A binder for this site on bacterial phosphoribosyl-AMP cyclohydrolase faced a problem of mixed chemistry. The largely helical surface set nonpolar side chains, which are favorable to bury, among lysines and carboxylates, which are costly to remove from water. All structures and outcomes described here were predicted by computation, and none was measured in the laboratory.

The target sequence was: MKKFTQVAIASLLIGGAVLPAAARQKDIDHSITETEVLVAQKAWCKALVDISAANASGGQEAAKALAEKVIDSAYAYQSGAVLFKPTLAASPQTFRTARDGALAYFVGGNPAFPNDTGFALKGWTKCEIQNSAVLIHRDTASTMGNVMFTGPDGKVTTVDKTWSFVKDDAGKLRIVVHHSSLPYASR

The starting minibinder, 65 residues long, was: MKEKFETFLELLDDNLTYEEFIEDMAEGVRIMRNFLGDDFVPPLSEEEAEEKHKEFFEEYKRRNQ

Predicted structure:
């Protein structure tokens, strides 16, 4: 369980020679907190549902525009490869280590990825996270757990999911690893 | 906005004072903007924000019953 009340709040203050103590806020803290991780995970879930809603109201073009903004902000593709292996990516294009592959996975419509139908276009109405563990080391964090997606018919799809996040040089939290799979089904 | 509010409620400690609640909500919004971008959570005027904070705090208290 996380504790918001333990989170340090950066402050911006203006004043003469005493600024360093009160205005340390402009120093970029690369350390990640558990609260940041948990909020980012829930924000990811909200974004998925919002992209689904954009598709319902404005079609694939509206969903794509929103997904581009979300991917460009929440993932680290600007810095190089992101280790993304989504659940529904079919062989031989299962790894989406470049931006266009991630976008195609979520919203389809890219001939270079002909098997993508758009995971975010499936009309998700709810997305929930249940972490088994959260591991934080300085400016990196990893989570392992389940994500539960509720479709338009009320059926829930559960996946096993591992995320890793890094806080970049600007203090921005970004996904660098995103692995998702169906749980092994036993009888 | 309602959906974003509900997202944050699950992460809050029980029995926060109003001031603690406001601080935690502001931090949650800051983190969400950092992660998803500024456009995702449009800014509110101080008056609009205060109205929302009061509304959300009443719901927070209701859920902690």

Each step mutated the working design, the best variant up to that point, and was judged against it.

The first step combined K4→Q/L36→D. Binder K4, in the first helix, only grazed target K46, while L36, in the second, lay against target A43 and A47 and hydrogen-bonded through its backbone to S73. Binding was modelled for the pair, which hurt it severely. The variant could not be placed reliably on the target. Burying a carboxylate against alanines was a plausible cause, although the two mutations were not separated.

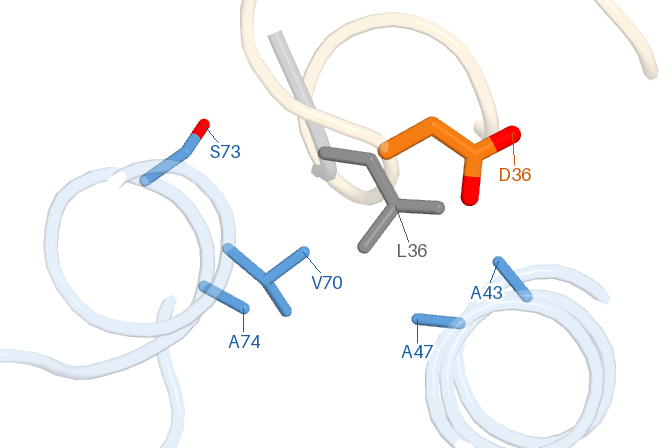
Binder L36→D near target A43, A47, V70, S73 and A74, with the old side chain gray, the new one orange and target residues blue. Dashes in these pictures mark polar contacts in a single prediction; the discussion ignores those that don't recur across predictions.

L12→T altered a binder loop leucine that rested on target F4. Per the model, it probably lowered affinity by a wide margin. No dependable bound structure emerged, and the smaller, more polar threonine may have been a poor cover for the aromatic ring.

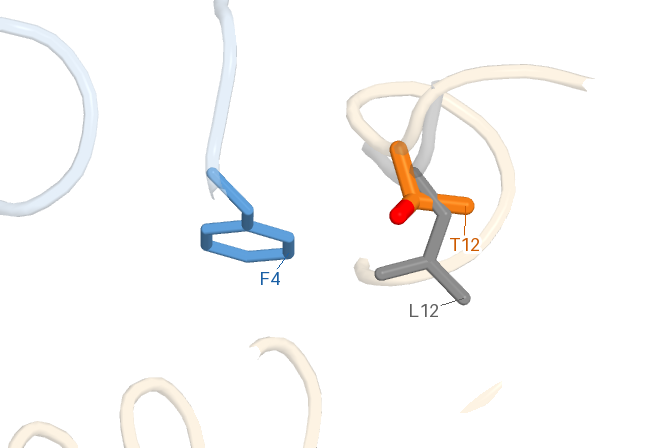
Binder L12→T beside target F4.

E3→D shortened a binder loop glutamate that formed a salt bridge with target K46 but also lay near the like charge of D50. The aspartate form was predicted to grip the target more tightly and became the working design. The binder shifted, and D3 still touched K46 and sat near D50, now without the salt bridge. These contacts did not explain the gain.

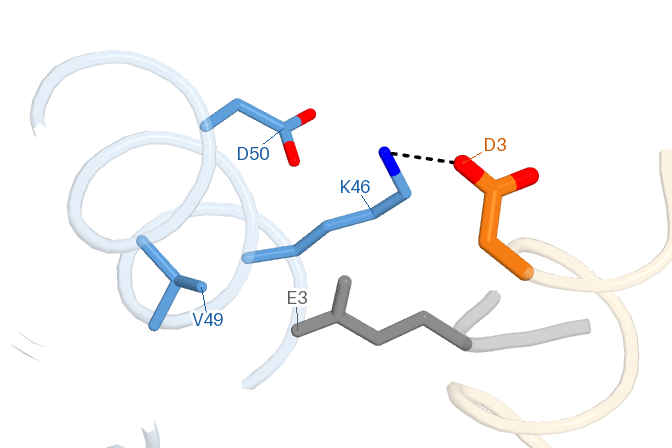
Binder E3→D with target K46, V49 and D50.

F40→I replaced a binder loop phenylalanine that contacted target K46, A47, D50 and L66. The mutation helped computed binding and was carried forward. Isoleucine settled against target L66, K69 and V70, suggesting that a branched aliphatic group suited these hydrocarbon surfaces, including the lysine stem, better than the ring had suited its own more charged surroundings.

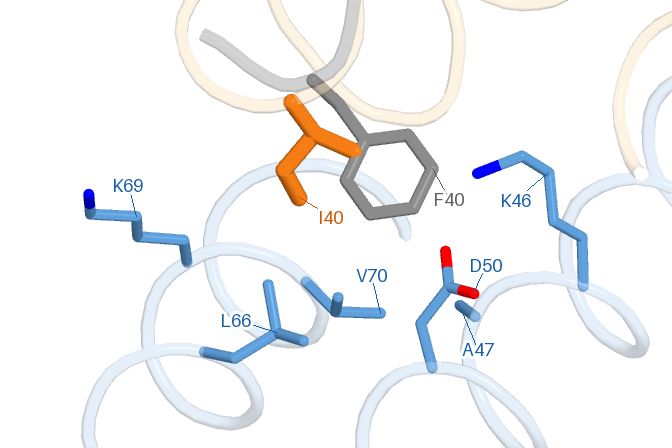
Binder F40→I among target K46, A47, D50, L66, K69 and V70.

K4→Q/L36→F returned to binder K4, at the fringe of target K46, and binder L36, which now touched target A43 and retained its backbone bond to S73. The model indicated that the pair probably reduced affinity, and it was set aside. Q4 had no lasting partner, while F36 reached target A43, A47, V70 and A74 and kept the S73 bond. However, the binder moved: its F35 lost contact with target W44, and both F35 and G37 lost backbone bonds to S73. The larger ring may have displaced its neighbors, though a contribution from Q4 could not be excluded.

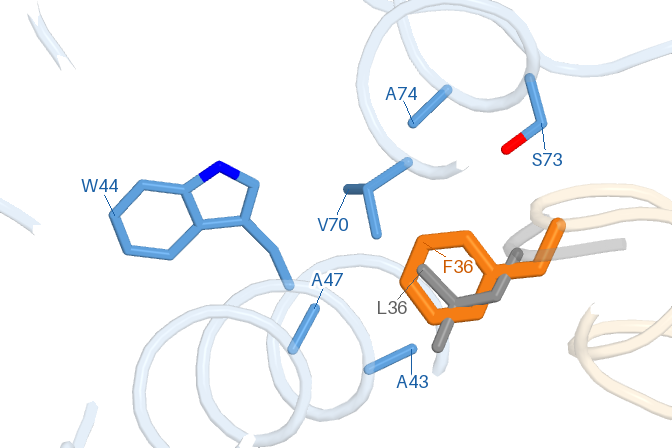
Binder L36→F with target A43, W44, A47, V70, S73 and A74.

L11→F enlarged a leucine in the binder's first helix that nestled against target L38, V39 and K42. This form was expected to hold the target less tightly and was not kept. Of those partners, phenylalanine retained only K42, and in the shifted complex binder L12 and D24 both lost their packing against target F4. The rigid ring apparently fitted poorly where leucine had sat.

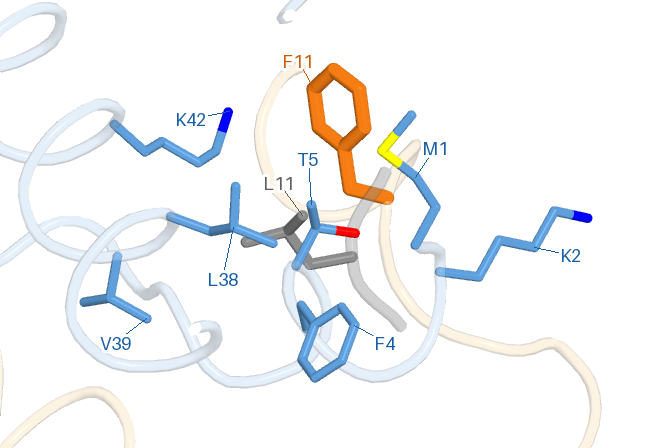
Binder L11→F near target F4, L38, V39 and K42.

F35→I changed a residue in the binder's second helix that was surrounded by target A40, A43, W44, A74, F165, L173 and I175, with its backbone bonded to S73. When binding was computed, the mutation hurt it greatly. No credible docking remained, probably because the shorter, branched isoleucine could not fill this hydrophobic pocket as the ring had.

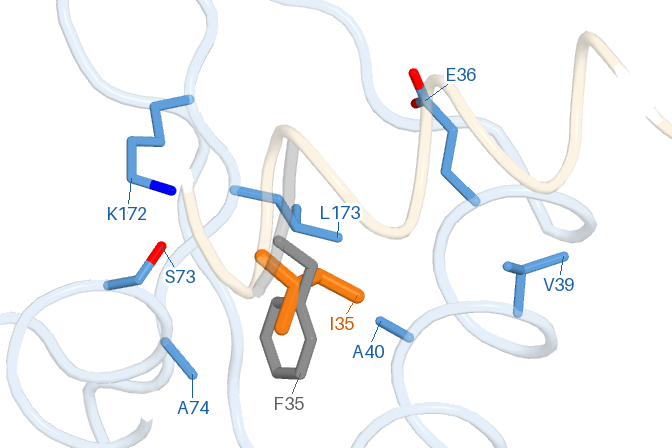
Binder F35→I near target A40, S73, A74 and L173.

I31→Q introduced an amide on the same helix, where isoleucine had leaned on target T35, E36 and V39. According to the model, affinity probably fell sharply. Glutamine kept E36 and V39 but lost T35 as the binder moved, suggesting that this position needed compact nonpolar bulk.

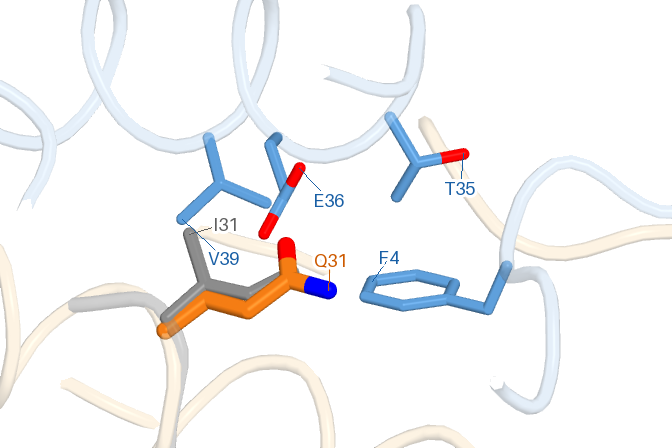
Binder I31→Q with target F4, T35, E36 and V39.

D24→L replaced an aspartate in the binder's second helix that touched target F4 and hydrogen-bonded to Q6. The leucine form was predicted to grip far less tightly. The binder shifted, and L24 merely brushed Q6. Leucine's side chain cannot accept a hydrogen bond, which may account for the loss.

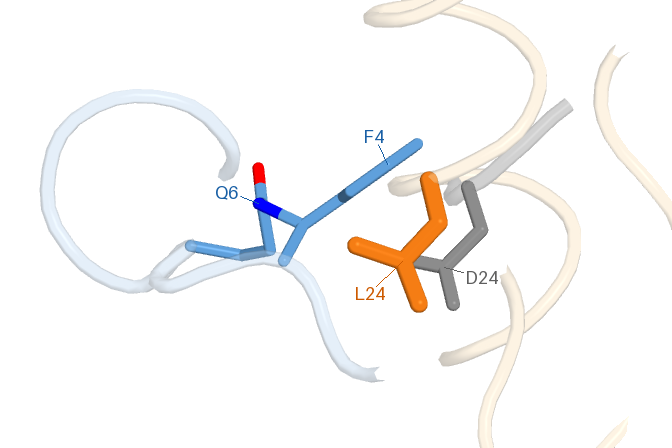
Binder D24→L beside target F4 and Q6.

F8→L trimmed a ring in the binder's first helix that made only glancing contact with target F4 and V39. The mutation helped modelled binding and entered the working design. Leucine made firmer contact with V39, perhaps because its smaller, more flexible side chain could approach at a better angle.

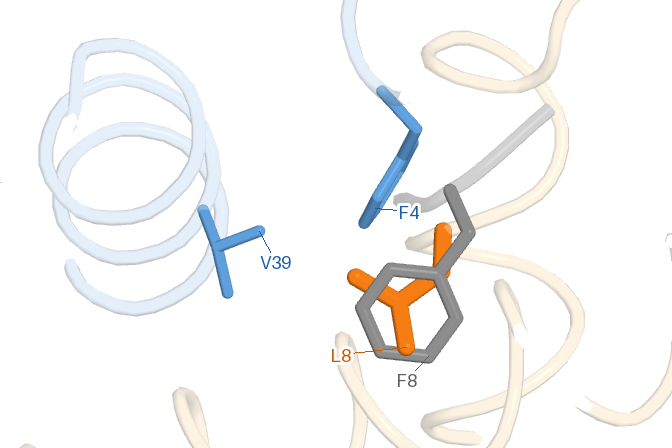
Binder F8→L beside target F4 and V39.

L12→E/I31→Y altered binder L12, which lay on target F4, together with binder I31, which met target T35, E36 and V39. Per the model, the pair probably cut affinity drastically. No bound arrangement could be trusted. Neither mutation could be blamed alone, but the result agreed with earlier indications that both positions preferred aliphatic residues.

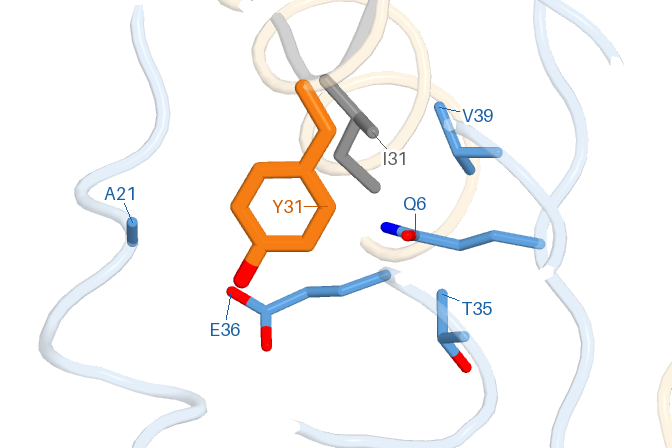
Binder I31→Y near target T35, E36 and V39.

D38→E lengthened a binder loop residue with no persistent target partner. The glutamate form was predicted to grip about as tightly, so the working design kept aspartate. E38 also stayed clear of the target, presumably leaving the same charge in solvent.

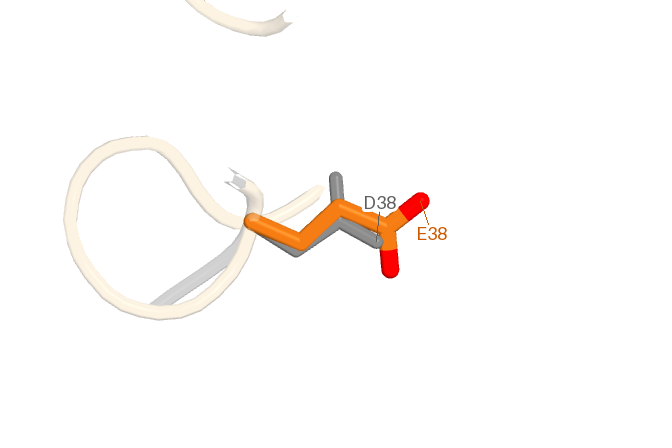
Binder D38→E, with no target residue near enough to be drawn.

K2→H exchanged a binder loop lysine that skimmed target K46 and D50. It neither clearly helped nor hurt computed binding and was not adopted. H2 formed a hydrogen bond to D50 through its backbone, but such a bond near a chain end may offer little over one to water.

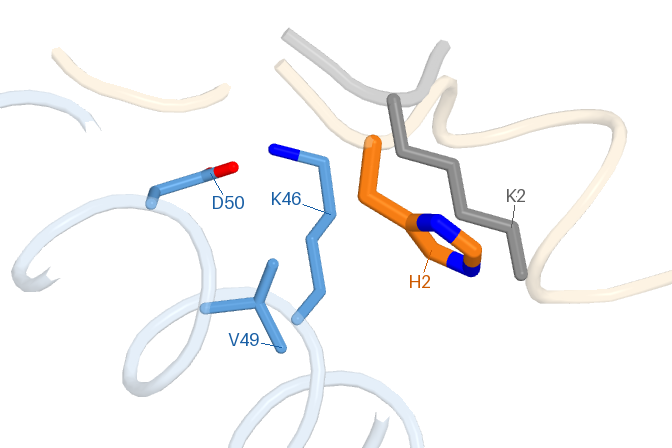
Binder K2→H with target K46, V49 and D50.

D39→N/I40→V changed adjacent binder loop residues: D39 scarcely reached target K69, whereas I40 rested on target L66, K69 and V70. The model suggested a large drop in affinity. In the shifted complex N39 remained marginal to K69, and V40 had no stable contact. Valine was plausibly too short to reach the patch, although the lost charge at position 39 may also have mattered.

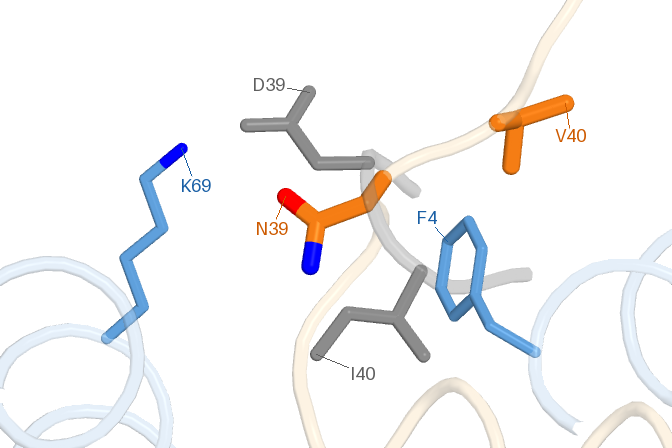
Binder D39→N/I40→V with target F4 and K69.

K4→D/I22→V reversed the charge of binder K4, which lightly touched target K46, and shortened I22, a second-helix residue without sustained target contact. This form was predicted to grip more tightly, and both mutations were retained. D4 formed a salt bridge with K46, while V22 stayed out of the interface. Replacing repulsion with attraction was the likeliest explanation, but neither mutation was examined alone.

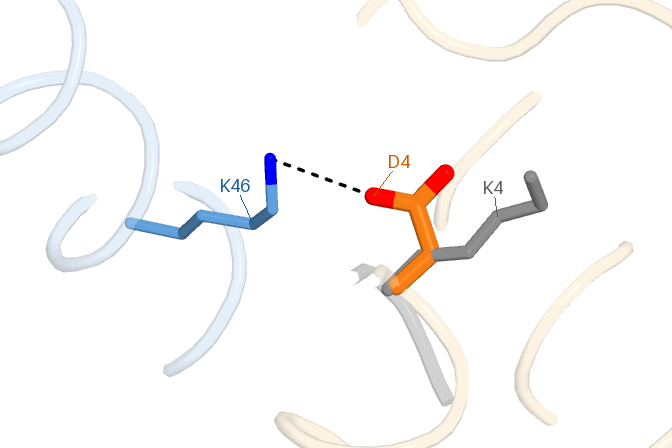
Binder K4→D beside target K46.

The best design overall carried E3→D/K4→D/F8→L/I22→V/F40→I. Its predicted binding was far better than that of the starting design, and its interface was modelled with confidence.

Its sequence was: MKDDFETLLELLDDNLTYEEFVEDMAEGVRIMRNFLGDDIVPPLSEEEAEEKHKEFFEEYKRRNQ

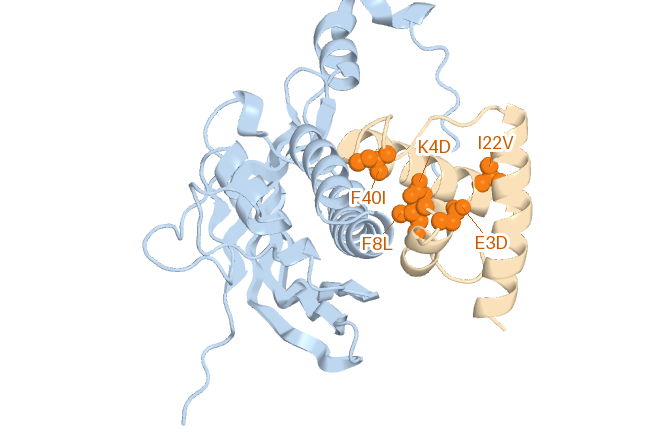
The whole final complex, with the target pale blue, the binder pale orange and the side chains that differ from the start as orange spheres.

Taken together, the predictions favored a closely fitted nonpolar interface centered on an aromatic ring at binder position 35, in the pocket lined by target W44, F165, L173 and I175. Around it they favored leucines at binder positions 8 and 11 and isoleucine at 31, all meeting target V39, with leucine at 36 against target A43 and isoleucine at 40 against target L66, K69 and V70. Binder L12 and D24 were also best preserved, although neither was among the contacts of the final model.

Polar contacts framed this core in the favored design. Binder N34 bonded to the backbone of target G171 and L173, the backbone of binder residues 35 to 37 engaged target S73, and acidic residues at binder positions 4 and 10 paired with target K46 and K42, respectively. The predictions argued against polar replacements at binder positions 12 and 31, a ring at 11, leucine at 24 and loss of the ring at 35. On the less direct evidence of paired mutations, they also disfavored charge or extra bulk at 36 and a side chain shorter than isoleucine at 40.